The starting design was a 76-residue minibinder, two helices joined by a loop, and it had no reliably predicted position on its target, a hemerythrin-like metal-binding protein from Trichlorobacter.

Starting design: MKERLRRKLERFLKAAAAILAAYVNFAEFLRKGKYVGGKPLSDEELEEKVREIEERMRRQRRFFERIEERMERELQ

Target sequence: MGIYWRKELEIGVIEIDKQHQSLVESFNAFLLACRNGKGSSELLELLKFLDEYALHHFHTEEAIQKAAAYPEYESHRLQHLGFTKKIKDLKEQLTLNEPPQINHLIATNTVLLDWFIKHISGSDSHFGRHLVETCYFADSGSQQSDP

In silico complex, binder last:
Amino acid sequence: MGIYWRKELEIGVIEIDKQHQSLVESFNAFLLACRNGKGSSELLELLKFLDEYALHHFHTEEAIQKAAAYPEYESHRLQHLGFTKKIKDLKEQLTLNEPPQINHLIATNTVLLDWFIKHISGSDSHFGRHLVETCYFADSGSQQSDP
Amino acid sequence: MKERLRRKLERFLKAAAAILAAYVNFAEFLRKGKYVGGKPLSDEELEEKVREIEERMRRQRRFFERIEERMERELQ
């Protein structure tokens, strides 16, 4: 059973929110492939796409954070590096002569998805509020700004 | 003070430029034949996704233009 995308996960930057949604969908696709008994080669291709897309997404966030002078940029970047390392480790396990059992792969991907959801709702949400407070962004146009 | 508002406008413009650049960079990422889910897109599917990204970018740009105009009026 996958994790659903919810509106409460949106941080207010439309393209970032779409990328977050696509990443959640990619985690769920990997889980489904595991449950359907897909082989290591197919699972590895799914992880390669997840890794490439996550790297692109993180670089996008980091570029915006630097442009907006986000004070928690370094801490945020370290979280991204930690996540990337975990994906790399999982990919390497799939290339071994004796790859991990499928239950291990499911458990590892589930932990990564849970971490990603917490990252969005915590660190990325804080970044979204920084954009509104310091750069005068309104995410929907419903909030009044200074006259 | 107007200097605080001017710094706010400057930060807004830098962040807005970075966000708009993200749309362009993502469209180019997709054009290199990569897509989430492990299934490559057909040429037509790819161009449809790129058009969707470009439409979102145009809406985002118009939204940023409205904010910029409001902030500039406050500086006058």

All structures and effects on binding were computed with a predictive model, and none was measured. Each step made one mutation in the running best and was compared with it.

The first step was I67L, in the binder's second helix, where the unsettled starting complex gave isoleucine no assignable partners. In the I67L variant, predicted binding was weaker than in the running best, so the starting design stood. The variant could not be placed reliably either, leaving no contacts to explain why moving the side chain's branch point mattered.

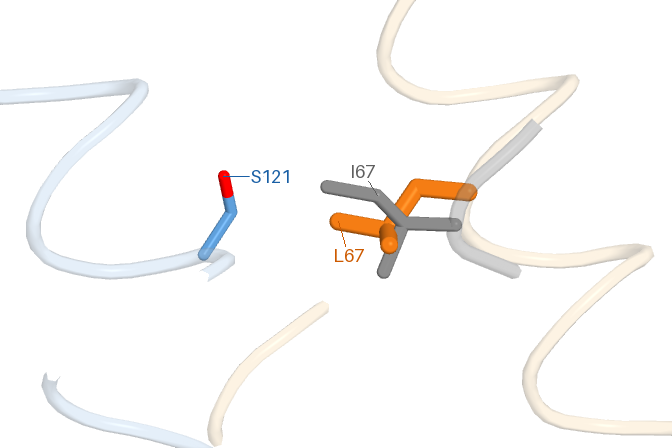
Binder mutation I67L with target S121, showing the old side chain in gray, the new one in orange and the target in blue. Throughout, dashed lines are the polar contacts of just the one model drawn; a bond that most other predictions lack is treated as absent in the text.

Y35R exchanged a loop tyrosine, also without assignable partners, for arginine. The prediction read as a gain in affinity, and Y35R was carried forward. The binder now took a defined position, with R35 grazing target F49. A flexible, positive side chain may have suited a patch bordered by target E45 and E52, although no salt bridge was yet evident.

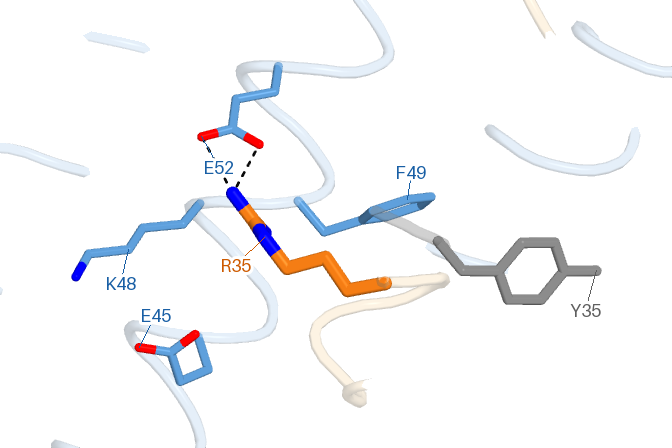
Binder mutation Y35R with target E45, K48, F49 and E52.

Q60S shortened a second-helix glutamine that lightly touched target I14 and Q143. In the calculations, it appeared to compromise binding severely, and Q60 stayed. The binder no longer settled in one place. Such faint contacts hardly explained so large a loss, though serine's lower helix propensity may have contributed.

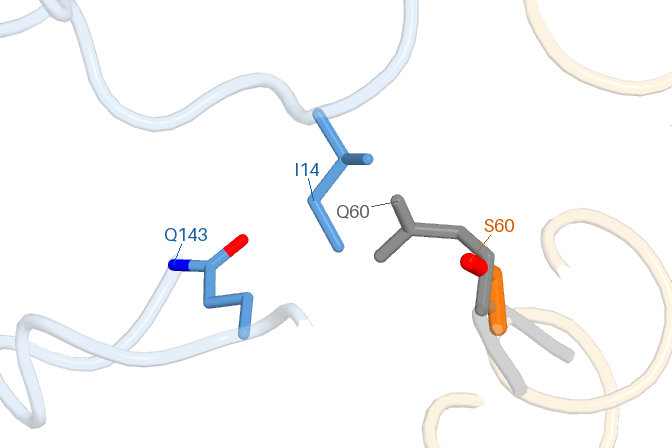
Binder mutation Q60S with target I14 and Q143.

A22K put lysine in place of a first-helix alanine that just reached target E15 and T60. The variant was predicted to be a far worse binder and was set aside. Its placement became uncertain. Although target E15 offered an opposite charge, there was perhaps too little room for a long side chain.

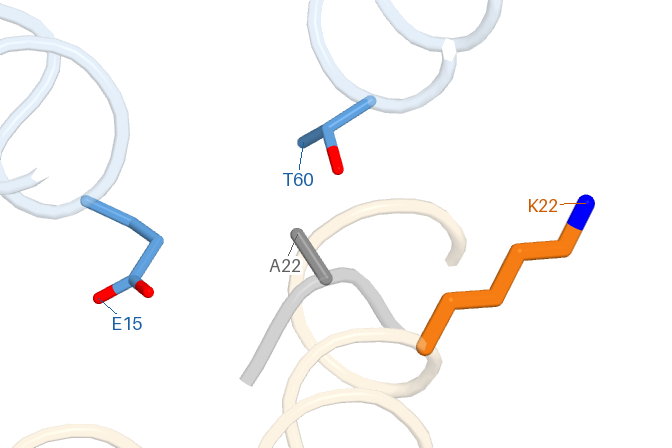
Binder mutation A22K with target E15 and T60.

R35A cut the loop arginine, which brushed target F49, back to a methyl group. When it was introduced into the running best, modelled binding declined, and arginine was retained. The complex lost its defined arrangement, suggesting that the loop needed more reach here than alanine provided.

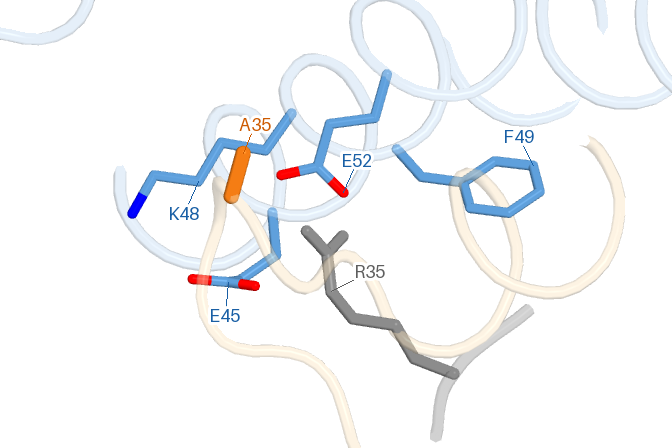
Binder mutation R35A with target E45, K48, F49 and E52.

I67M revisited the second-helix isoleucine, now in marginal contact with target Y136 and A138. In this variant, the computed association was weaker than in the running best, and no dependable placement emerged. Since leucine had also fallen short, the stiffer, β-branched shape of the retained isoleucine may have mattered more than hydrophobicity alone.

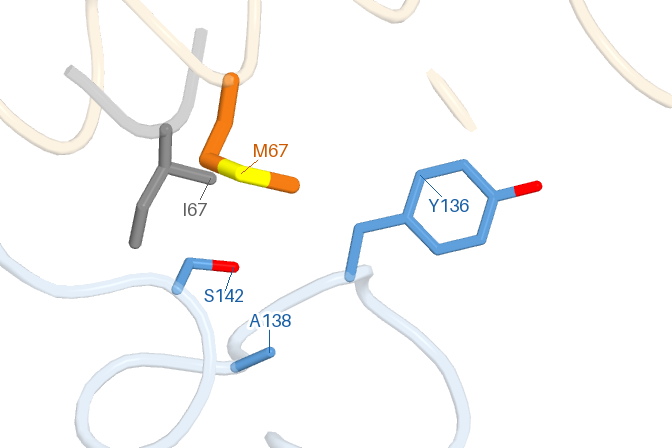
Binder mutation I67M with target Y136, A138 and S142.

P40K replaced a loop proline that had no consistent contact with the target. The result pointed to a gain in predicted affinity, and the mutation was kept. K40 had no regular partner at this stage either, but binder R35 gained a salt bridge to target E45, while binder F63 left target Q143. The benefit was plausibly indirect, with the removal of proline freeing the loop to present its arginine.

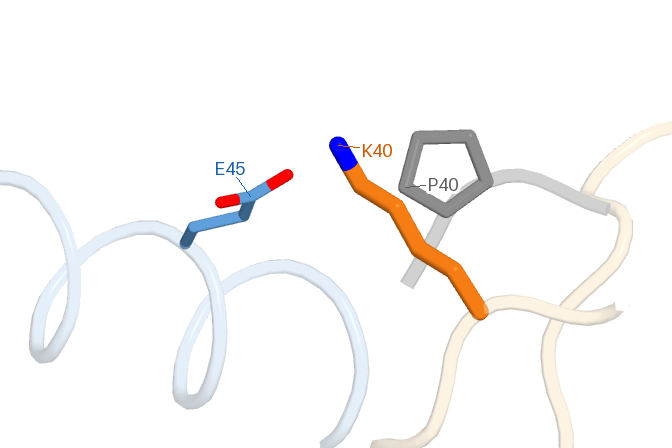
Binder mutation P40K with target E45.

G33H added a side chain at the end of the first helix, where glycine had made no lasting contact. In the model, it appeared to boost binding, and it joined the running best. H33 lay against target E52 and hydrogen-bonded to it, while binder K14 lost touch with target A67. The new contact may have helped, as may replacing a flexible glycine in a helix.

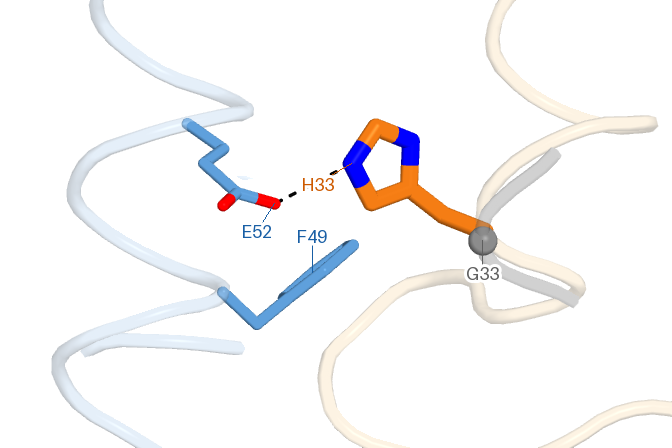
Binder mutation G33H with target F49 and E52.

R35E reversed the charge of the arginine that paired with target E45 and rested on target F49. The prediction marked it as a worse binder, and it was dropped. Glutamate still met F49 but lacked the salt bridge, and it was probably repelled by the neighbouring acidic surface.

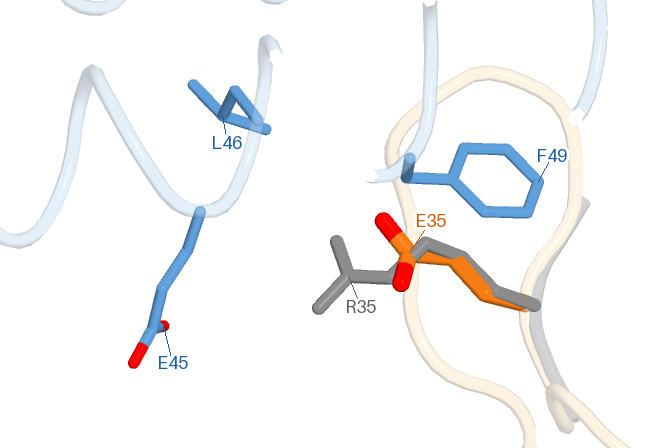
Binder mutation R35E with target E45, L46 and F49.

R35Q substituted a neutral amide for the same arginine, whose partners remained target E45 and F49. On its introduction, predicted binding held about steady, and R35 stayed. Glutamine preserved the F49 contact, and binder K14 regained target A67. The salt bridge thus seemed dispensable, and the penalty for similarly sized glutamate more likely came from its negative charge.

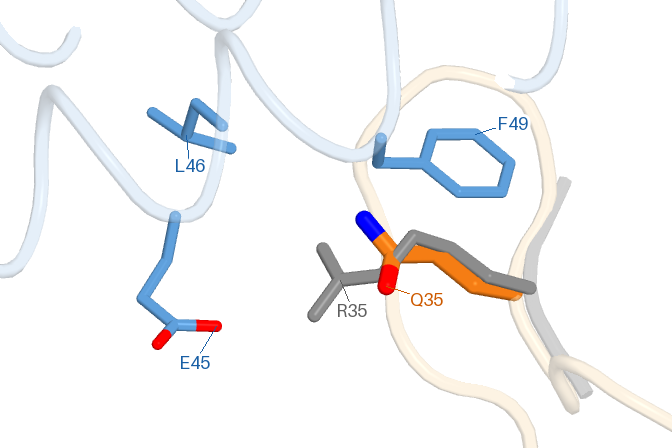
Binder mutation R35Q with target E45, L46 and F49.

F29L altered a first-helix phenylalanine nestled among target F49, E52, Y53 and H56. In the F29L variant, modelled binding was far weaker than in the running best, which was retained. Leucine reached only Y53 and H56. Binder A15 also lost target A68, and new contacts from binder K14, A18 and I19 did not compensate. This largely aromatic site apparently needed a broad, flat ring to span it.

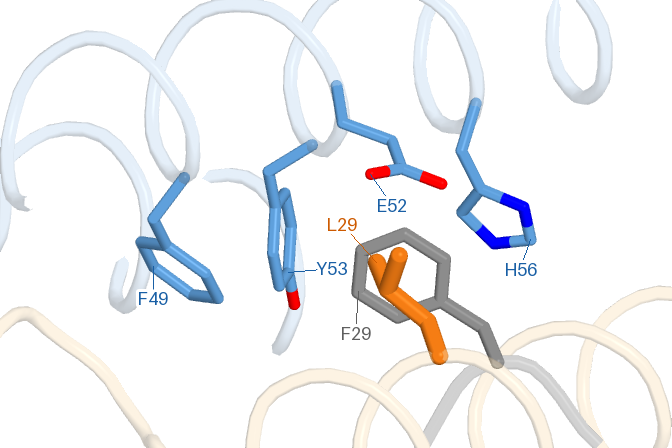
Binder mutation F29L with target F49, E52, Y53 and H56.

F64V placed valine where a second-helix phenylalanine leaned on target F137. The computed result was a large loss in affinity, so F64 remained. Valine made no persistent contact. Elsewhere, binder L9 met target F137, binder K8 hydrogen-bonded to the backbone of target Y136, and the first helix traded contact with target A68 for A67. These adjustments seemingly could not replace the packing between two aromatic rings.

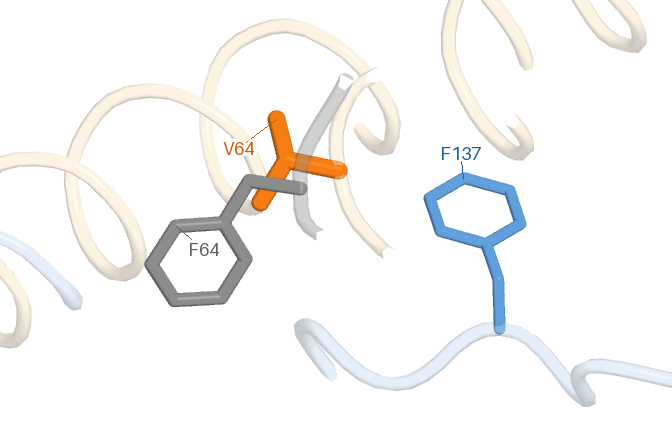
Binder mutation F64V with target F137.

F26D exchanged a first-helix phenylalanine, lying against target E15 and Y53, for aspartate. According to the prediction, it boosted binding greatly, and it was carried forward. D26 hydrogen-bonded to target Q19 and H56 and sat against E15 and Q19. Binder K14, R35 and M71 also gained packing with target A67, E45 and Y136, respectively. A short hydrogen-bond acceptor probably suited this polar patch well enough to outweigh the nearby like charge of E15.

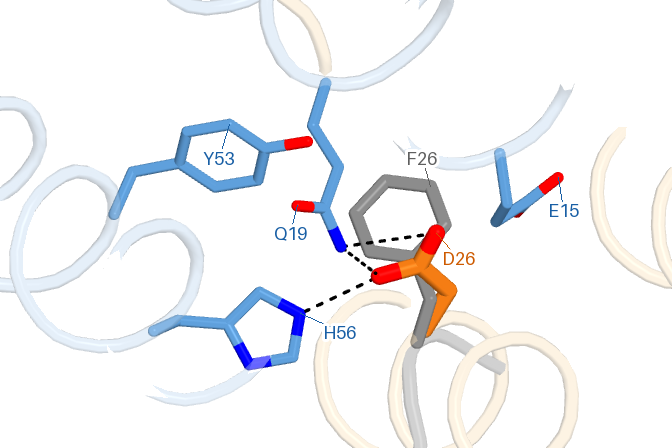
Binder mutation F26D with target E15, Q19, Y53 and H56.

K8R changed a first-helix lysine that rested on target Y136. It was classed as about neutral for predicted binding and was not adopted. Arginine hydrogen-bonded to the backbone of target E133 instead, perhaps trading one peripheral contact for another of similar worth.

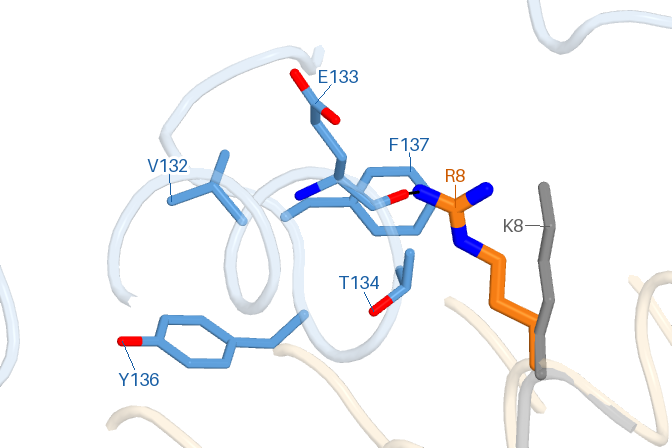
Binder mutation K8R with target E133, Y136 and neighbouring residues.

H33N replaced the histidine that touched target F49 and E52 and hydrogen-bonded to the latter. With asparagine introduced, computed binding held roughly level, and H33 was kept. N33 only skimmed the two residues. The hydrogen bond therefore seemed inessential, and the earlier gain may have owed more to the removal of glycine.

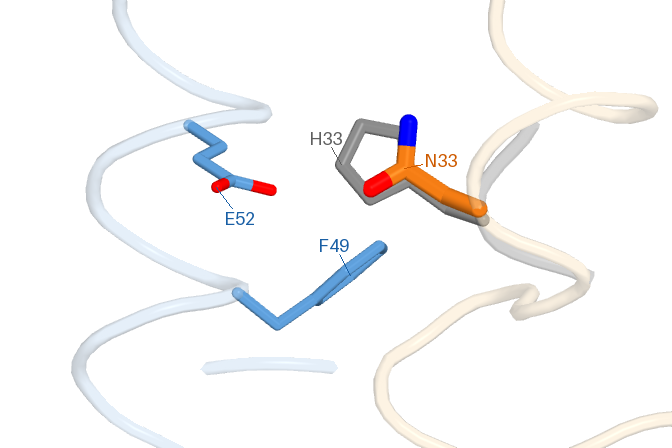
Binder mutation H33N with target F49 and E52.

A18E lengthened a first-helix alanine in contact with target I64. In this variant, binding was predicted to be about as strong as in the running best, which stood. Glutamate extended across target A63, I64 and A67, but these nonpolar side chains offered its charge no partner, which may have offset the added packing.

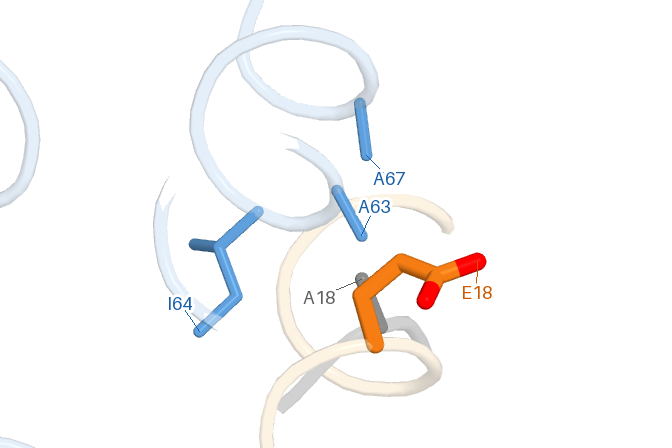
Binder mutation A18E with target A63, I64 and A67.

R35H put histidine in place of the arginine that lay along target E45 and F49 and formed a salt bridge with E45. The prediction suggested no real difference in affinity, and arginine remained. H35 kept F49 and hydrogen-bonded to target E52. Binder K40 moved onto F49 as binder F29 and H33 left it, and binder K14 lost target A67. The loop apparently had several comparable ways to cover this patch.

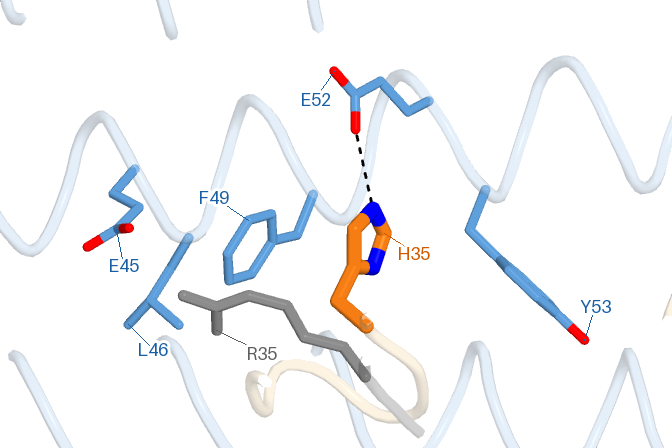
Binder mutation R35H with target E45, L46, F49, E52 and Y53.

A15K introduced lysine at a first-helix alanine set against target A68 and F137. In the calculations, it appeared neutral for binding and was not kept. The binder shifted, with K15 meeting target A68 and C135 and hydrogen-bonding to the side chain and backbone of target T134. Binder A22 gained target E15, but binder K8, F12 and I19 parted from target Y136, F137 and V13, respectively. Gains and losses probably cancelled.

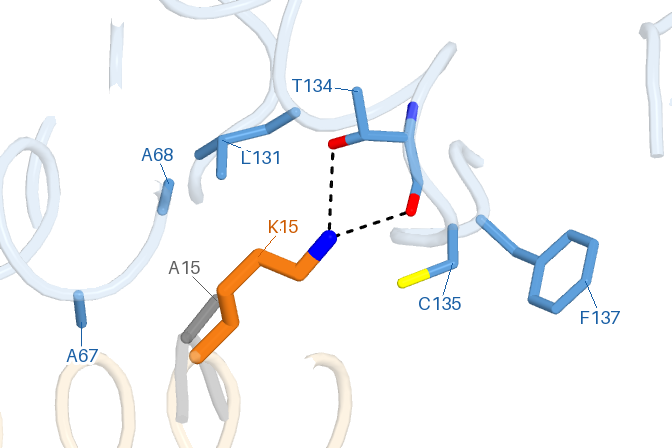
Binder mutation A15K with target A68, T134, C135, F137 and neighbouring residues.

Y23F removed the hydroxyl from a first-helix tyrosine that abutted target E15. It registered as an essentially neutral change in modelled binding, and Y23 stayed. Phenylalanine touched both target I14 and E15, while binder A15 lost target F137. The hydroxyl seemed to contribute little.

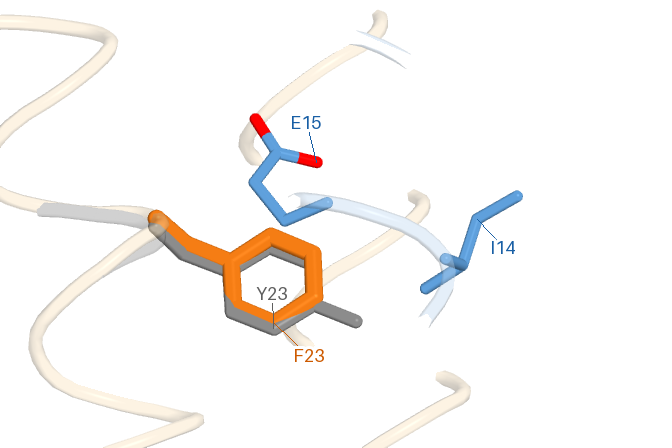
Binder mutation Y23F with target I14 and E15.

The best design overall carried F26D, G33H, Y35R and P40K. It was predicted to bind far better than the start, through a confidently modelled interface in which binder R35 and K40 both formed salt bridges with target E45.

Its sequence was: MKERLRRKLERFLKAAAAILAAYVNDAEFLRKHKRVGGKKLSDEELEEKVREIEERMRRQRRFFERIEERMERELQ

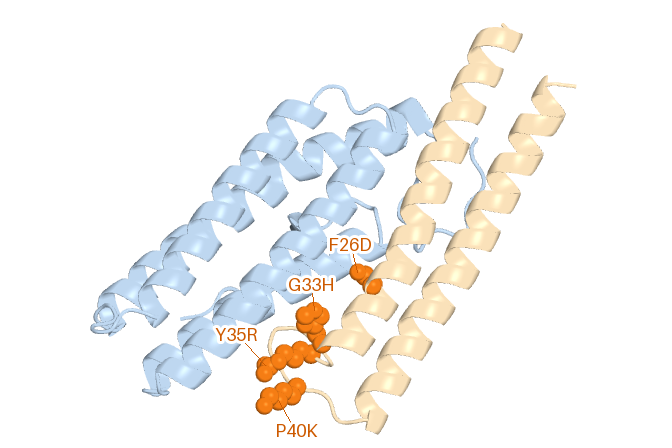
The whole final complex, with the target in pale blue, the binder in pale orange and the side chains that differ from the start as orange spheres.

Taken together, the predictions favoured two aromatic anchors on the binder: F29 among target F49, E52, Y53 and H56, and F64 against target F137. Binder F12, A15 and I19 also gathered around F137, while I67 and M71 lay against target Y136. At binder position 26, they strongly preferred aspartate to phenylalanine, probably for its hydrogen bonds to target Q19 and H56. Near target E45, F49 and E52, they favoured histidine or asparagine at binder position 33, arginine, glutamine or histidine at 35, and lysine over proline at 40. Binder positions 8, 15, 18 and 23 each tolerated the one alternative tried.

The changes most to be avoided, by these predictions, were shrinking either aromatic anchor to an aliphatic side chain, replacing the binder's small A22 with lysine, and shortening its Q60 to serine. They also disfavoured tyrosine, alanine or glutamate at binder position 35, and leucine or methionine in place of the β-branched I67.